Our target is a bacterial protein containing a UPF0033 domain, and the sequence we use may be just one domain of it: MTIPIHIHKLDTRGFLCPIPIIKLKKLVDGLDIEDGGKQIIKLYSDDPVSDVDVRAWCLDNGQELGGLEKKGKDFIFKIIVRI

The site combines helical surface with neighbouring loops, where hydrophobic side chains lie beside several aspartates. Facing it is a 94-residue minibinder, which starts out as: SEEARRRRKIEYLKHYLGNFYKIAEEAEKNSKSSRDRRIARELKELANEALENISDFGEVYRILDEMAEKVKGLSPEDKEHLDFVVRRMRIVLQ

Structure prediction before any mutation:
């Protein structure tokens, strides 16, 4: 039996702190977990401080930072939602 | 290394201070309150002062405290964003 995986793409490139975090919180707050599936957010940011911001947000909100990829100036964060 | 960590902190602080300055500048431009415009101008000056003293973390801490206090005088909308950035800079300095 496989658990469904729901991947949510959140592109915040072009925005600076605190906007990417505000958008992330809004997305997480609006998640519907009706089928018990795994919820993953792929957050895109080109804000140079996003490494600090996203890590702090995850810690403060009990969410797991499952991965970070950097392509040039772009960050791609993998956030595993814990509800 | 300790020196590499310190250089990374300075790099982060410079980005945060630049962003803080931009938010304060927008608040100054868009506010209809002369009090809010004055506070926003003073916050811009504090950001520049922190940048001028970026290598002295004790001085940066002092300036962040002054920023946090002045931000309390702003309308709620501008206060929230500027306060967020100050809190992040404190994390960097820890």
């Amino acid at each position: 039996m496989t658990i469904p995986i729901h991947i949510h793409k959140l592109d915040t490139r072009g925005f600076l702190c605190p906007i990417p975090i505000i958008k992330l919180k809004k997305l997480v707050d609006g998640l519907d977990i009706e089928d018990g599936g795994k919820q993953i957010i792929k957050l895109y940011s080109d804000d140079p401080v996003s490494d600090v911001d996203v890590r702090a947000w995850c810690l403060d909100n009990g969410q797991e930072l499952g991965g970070l990829e950097k392509k040039g100036k772009d960050f791609i964060f993998k956030i595993i939602v814990r509800i | 290394s300790e020196e590499a960590r310190r250089r990374r902190k300075i790099e982060y602080l410079k980005h945060y201070l630049g962003n803080f300055y931009k938010i304060a500048e927008e608040a100054e431009k868009n506010s209809k309150s002369s009090r809010d415009r004055r506070i926003a101008r003073e916050l811009k000056e504090l950001a520049n002062e922190a940048l001028e003293n970026i290598s002295d973390f004790g001085e940066v801490y002092r300036i962040l405290d002054e920023m946090a206090e002045k931000v309390k005088g702003l309308s709620p909308e501008d206060k929230e964003h500027l306060d967020f950035v100050v809190r992040r800079m404190r994390i960097v300095l820890q």

Every structure and binding outcome here is a computational prediction, and none comes from an assay.

Two binder helices meet the target. On helix 1, Tyr12 and Tyr16 rest against the target's Val49 and Val52 and hydrogen-bond to its Asp51 and Asp53, respectively. The binder's His15 lies on target Pro48 and Val49, while its Asn19 and Lys22 meet target Leu16. On helix 4, His81 and Phe84 cover the patch around target Pro18, and Arg88 forms a salt bridge with target Asp53. A script chooses the mutations, always building on the best design so far, which we call the current lead.

We begin with Tyr12Asn and Tyr16Phe. Set against the starting design, this variant is predicted to bind less well. The short Asn12 only grazes the target's valines and loses the hydrogen bond to its Asp51. Phe16 keeps most of the old packing but has no hydroxyl to offer target Asp53. Either loss could matter.

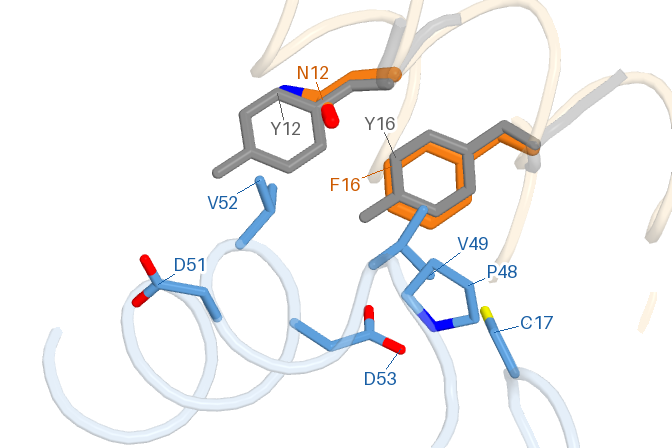
Tyr12Asn and Tyr16Phe near target Val49, Asp51, Val52 and Asp53, with old side chains gray, new ones orange and target residues blue. The close-ups each come from a single predicted structure, whose polar contacts are dashed; some don't hold up in repeat predictions, and the text doesn't count them.

Next is Ile91Tyr, which is predicted to enhance affinity. On helix 4, the isoleucine scarcely reaches target Ala56, whereas the tyrosine settles against both Ala56 and Val52. The longer aromatic side chain probably covers hydrophobic surface that was going unused. This design becomes the current lead, and we carry Tyr91 forward.

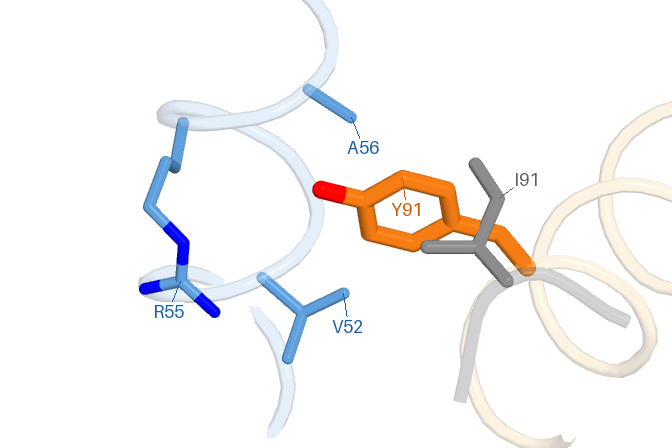
Ile91Tyr beside target Val52, Arg55 and Ala56.

With Tyr12Met and Phe84Leu installed, we expect a far inferior binder. Methionine gives up the hydrogen bond to target Asp51 and only brushes the nearby valines. Leu84 keeps target Pro18 but trades Cys17 and Ile21 for Ile22. New contacts, from binder His15 to target Asp47 and binder Val85 to target Pro18, apparently cannot compensate.

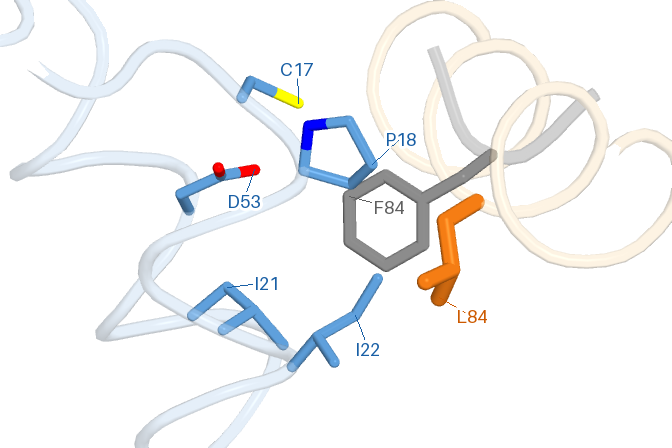
Phe84Leu among target Cys17, Pro18, Ile21 and Ile22.

Now set Lys22Pro with Phe84Ser against the current lead, and the computed binding is much weaker. The binder can no longer be placed reliably, so we must reason from the old contacts. Serine removes the ring lying on target Cys17, Pro18 and Ile21. Binder Lys22 only skims target Leu16 in the current lead, but proline there could distort helix 1.

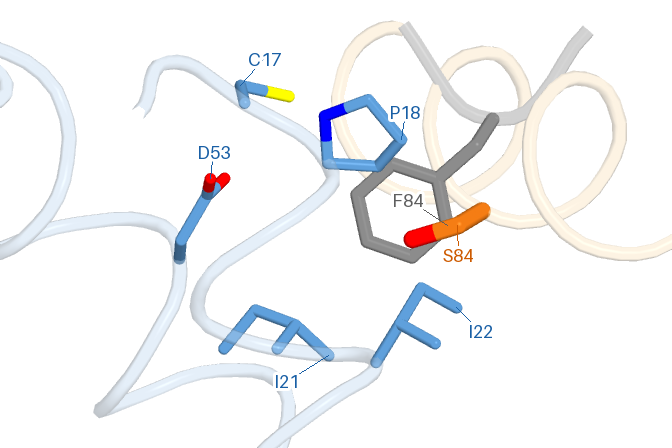
Phe84Ser with target Cys17, Pro18 and Ile21.

At the same positions, Lys22Phe with Phe84Val is predicted to lower affinity sharply, again without a dependable bound structure. This time there is no proline to blame. Valine may be too short to fill the space of binder Phe84, although the new ring at position 22 could also contribute.

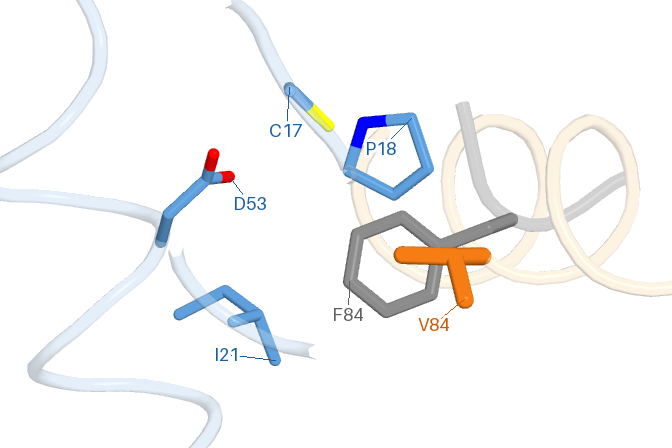
Phe84Val facing target Cys17, Pro18 and Ile21.

Install Tyr12Phe and Val85Ile, and the modelled binder is far poorer. Phe12 lies against target Val49 and Val52 but cannot hydrogen-bond to Asp51. On helix 4, Ile85 makes only glancing contact with target Cys17, where valine packed, and binder Arg88 loses its bond to the backbone of target Asp53. Two conservative mutations thus appear to disturb both helices' contacts.

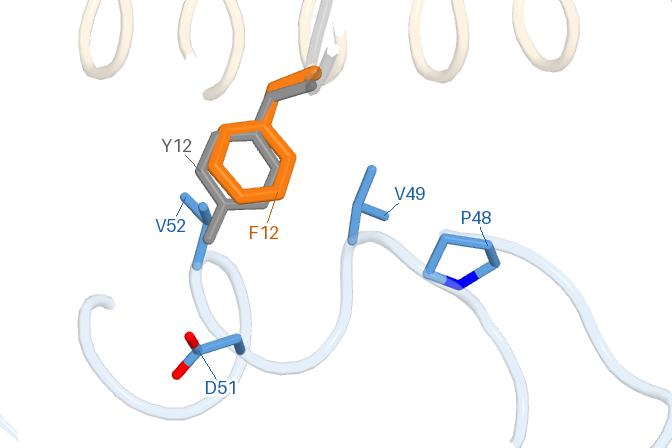
Tyr12Phe next to target Val49, Asp51 and Val52.

The design with Tyr12Leu and Tyr16Glu falls far below the current lead in predicted binding. It has no trustworthy placement on the target. Both tyrosines are gone, along with their hydrogen-bonding hydroxyls, and Glu16 would bring a negative charge close to target Asp53, which probably repels it.

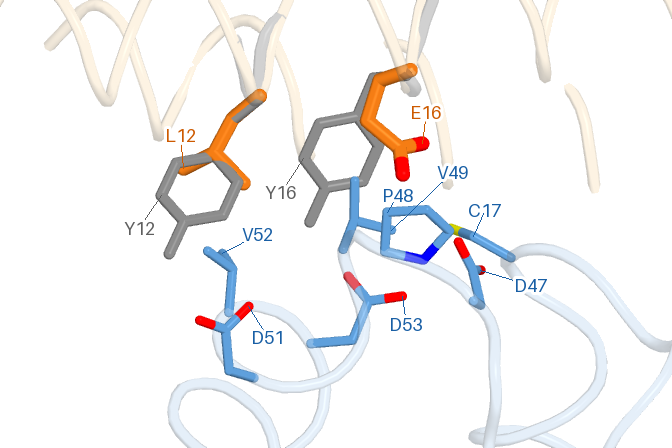
Tyr12Leu and Tyr16Glu laid onto the earlier design's pose, near target Val49, Asp51, Val52 and Asp53.

Ile23Met with Phe84Tyr is computed to be strongly affinity-lowering, and how it would sit on the target is uncertain. Binder Ile23 lies at the fringe of target Cys17 and Pro18, where Phe84 packs closely. Tyrosine keeps that ring, but its hydroxyl may fit poorly in a largely nonpolar spot. We cannot separate that from the methionine's effect here.

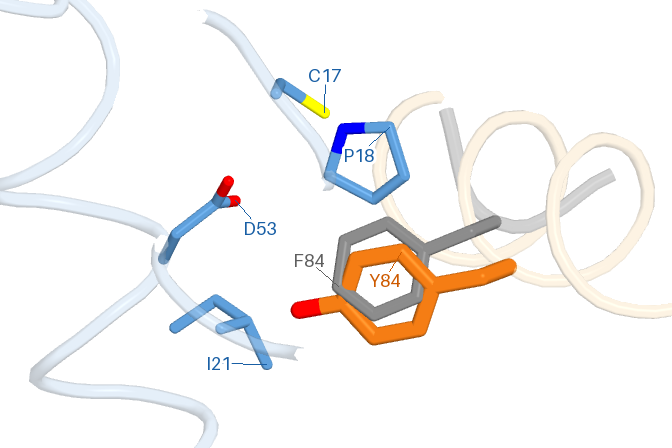
Phe84Tyr alongside target Cys17, Pro18, Ile21 and Asp53.

With Arg88Tyr alone, the prediction is a much inferior binder, with no settled binding arrangement. The arginine pairs with the charge of target Asp53, hydrogen-bonds to its backbone and rests against target Ala56. A rigid, neutral ring cannot make that salt bridge, which is a likely reason for the drop.

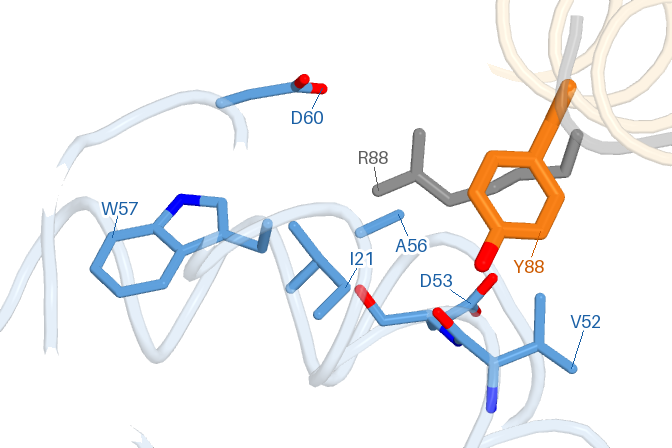
Arg88Tyr laid onto the earlier design's pose, near target Asp53, Ala56 and Trp57.

Compare Tyr16Arg with the current lead, and its predicted binding is far weaker. We get no reliable complex, even though arginine could in principle pair with target Asp53. The tyrosine also nestles among target Cys17, Val49 and Val52, so a complementary charge seems a poor substitute for its ring and hydroxyl.

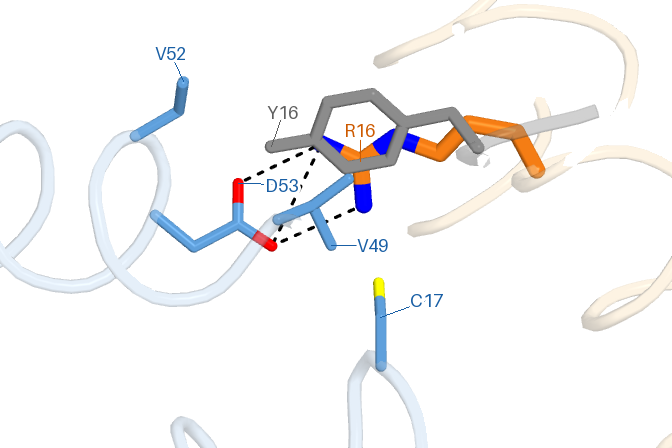
Tyr16Arg amid target Cys17, Val49, Val52 and Asp53.

Tyr16Pro with Ile23Val brings a large predicted loss of affinity, and the binder's position is unresolved. Proline removes the tyrosine's packing and its bond to target Asp53, and it lacks the backbone hydrogen that a helix relies on. Val23 shortens a binder side chain that hardly reached the target anyway.

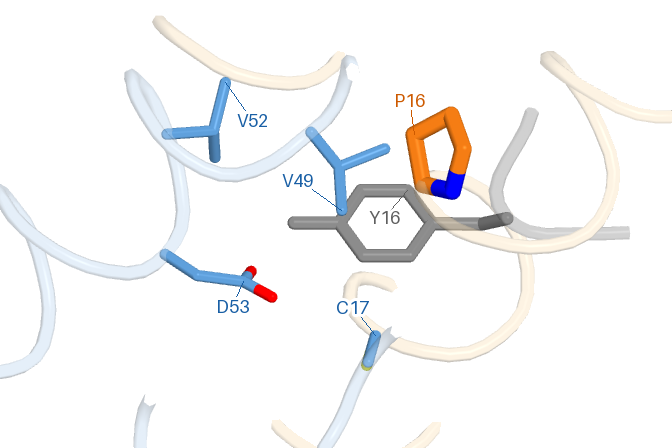
Tyr16Pro near target Cys17, Val49, Val52 and Asp53.

With Tyr12Glu installed, the binder is expected to be far worse. Glutamate still leans on target Val52, but the packing and hydrogen bond with target Asp51 disappear, and the two acids may repel each other. Because this mutation stands alone, we can tie the loss to position 12.

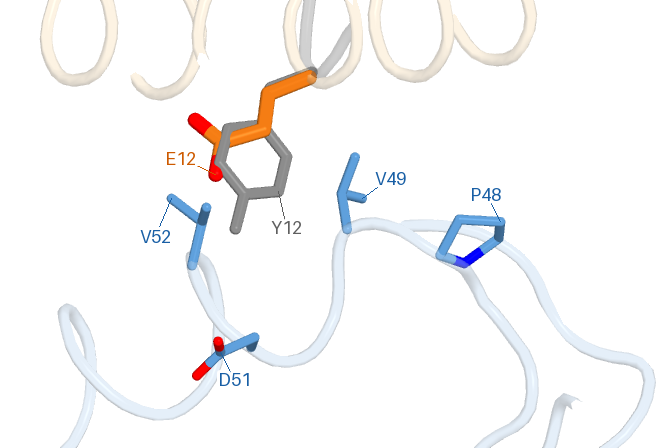
Tyr12Glu beside target Asp51 and Val52.

Ile23Met with Val92Leu, set against the current lead, shows weaker modelled binding. Met23 remains marginal, and Leu92 loses valine's light touch on target Val52. Elsewhere, binder Tyr91 slips off Val52, and Tyr12 shifts its packing from target Asp51 to Val49. Those shifts may outweigh a new hydrogen bond from binder Asn19 to the backbone of target Cys17.

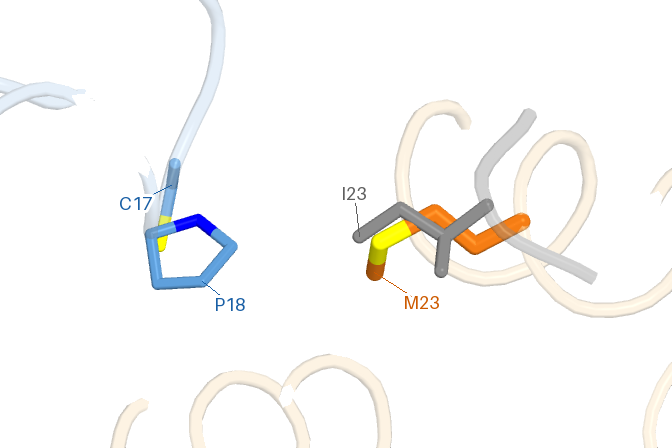
Ile23Met with target Cys17 and Pro18.

His81Gln with Arg88Ser is predicted to reduce affinity greatly. Gln81 holds on to target Pro18 but lets go of Ile22. Ser88 still hydrogen-bonds to target Asp53, yet offers no salt bridge, and binder Tyr12 loses its hold on target Asp51. Added contacts from binder His15 and Phe84 seem unable to make up the difference.

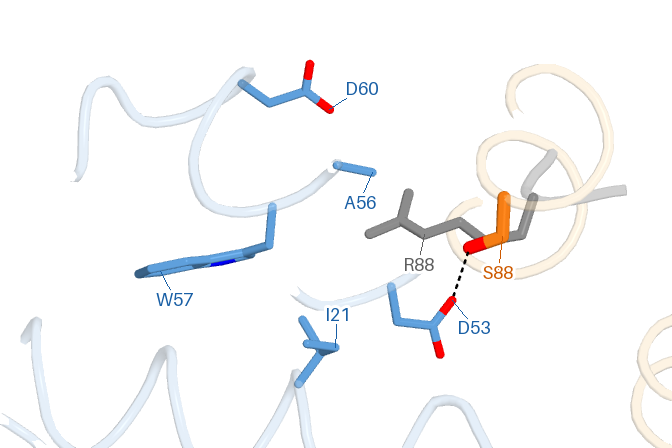
Arg88Ser facing target Asp53, Ala56 and Trp57.

Put in His81Asn and Val92Leu, and we have a far inferior binder by computation. Asn81 misses target Ile22, and Leu92 finds no lasting contact. The effects spread, too: binder Tyr12 parts from target Asp51, and binder Arg88 loses its backbone bond with target Asp53. This suggests a loosening well beyond the mutated positions.

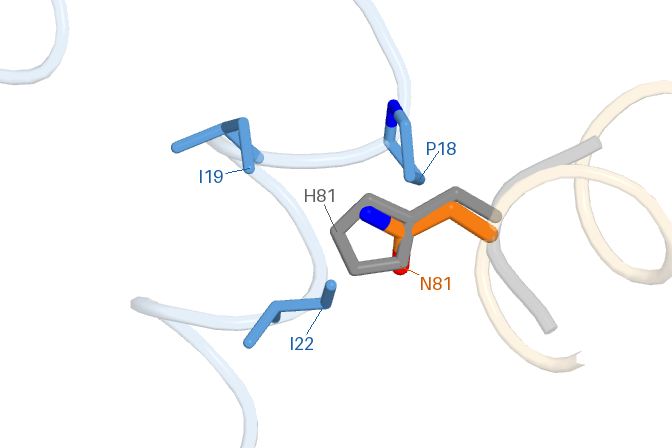
His81Asn near target Pro18, Ile19 and Ile22.

What about His81Gln by itself? Its predicted binding is weaker than the current lead's. Histidine spans target Pro18 and Ile22, while glutamine keeps only Pro18, so the flat ring probably fits this patch better. The drop is smaller than when Arg88Ser came along, which points again to the arginine's value.

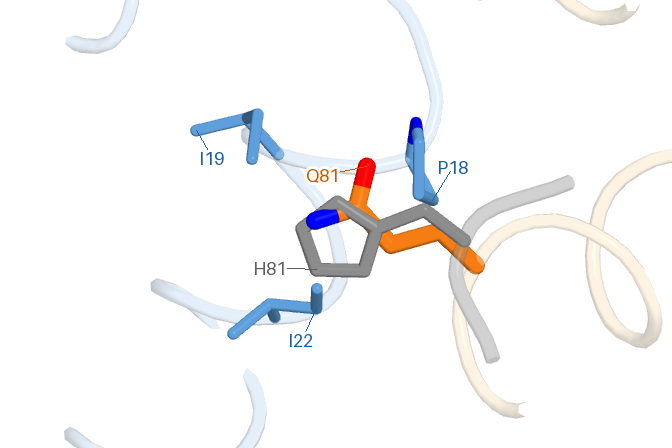
His81Gln beside target Pro18, Ile19 and Ile22.

Tyr16Pro on its own is computed to be severely affinity-lowering, with no credible docking geometry. So the proline is enough to do this without Ile23Val. It may bend helix 1, but glutamate and arginine also fared badly here, so losing the tyrosine's contacts could be explanation enough.

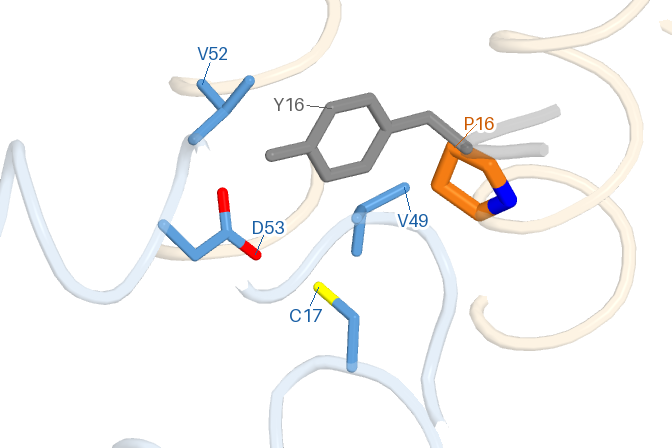
Tyr16Pro with target Cys17, Val49, Val52 and Asp53.

With Arg88His installed, we expect a much poorer binder, and its placement is again uncertain. Histidine is shorter than arginine and mostly uncharged at neutral pH. Like tyrosine and serine, it presumably lacks the combination of reach and charge that suits target Asp53.

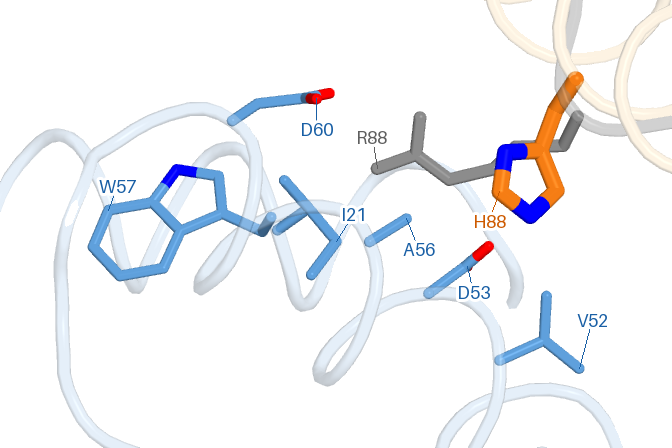
Arg88His laid onto the earlier design's pose, near target Asp53, Ala56 and Asp60.

Now set Lys22Arg with Ser75Asp against the current lead, and the predicted binding is superior. Arg22 only brushes target Leu16, as lysine did, and binder position 75 sits in a loop with no persistent target contact before or after. Binder Asn19 gains a hydrogen bond to the backbone of target Cys17, but we also saw that in a losing design. The contacts do not really explain this gain, and we keep both mutations without crediting either.

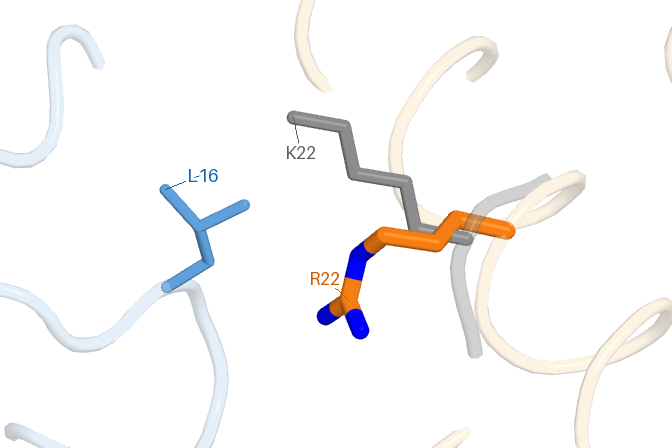
Lys22Arg next to target Leu16.

That makes our best design the one carrying Lys22Arg, Ser75Asp and Ile91Tyr. It is predicted to bind far better than the start, through a confidently modelled interface, and its sequence is: SEEARRRRKIEYLKHYLGNFYRIAEEAEKNSKSSRDRRIARELKELANEALENISDFGEVYRILDEMAEKVKGLDPEDKEHLDFVVRRMRYVLQ

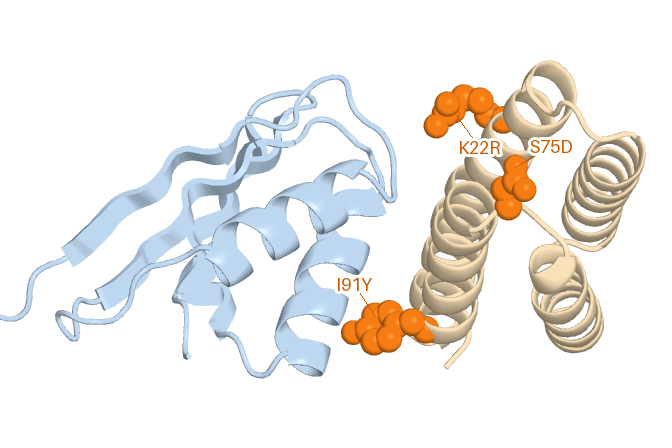
The final complex, with the target pale blue, the binder pale orange and side chains that differ from the start as orange spheres.

So what does this target want? On binder helix 1, the predictions favor tyrosines at 12 and 16, with rings that cover hydrophobic surface and hydroxyls that reach target Asp51 and Asp53. Binder His15 and Asn19 add contacts with the target's loops, though neither was varied. On helix 4, the predictions favor histidine at 81 across target Pro18 and Ile22, a long, positive arginine at 88 for target Asp53, and tyrosine at 91 over target Val52 and Ala56. They also favor the nonpolar ring of binder Phe84, although every replacement there came with a second mutation. Binder Arg22 and Asp75 are supported only as a pair.

The predictions argue against acids facing the target's aspartates, proline within helix 1, trimming the interface rings or their hydroxyls, and giving up the charge at binder position 88. What they reward here is keeping that central set of contacts intact while extending the packing at its edge.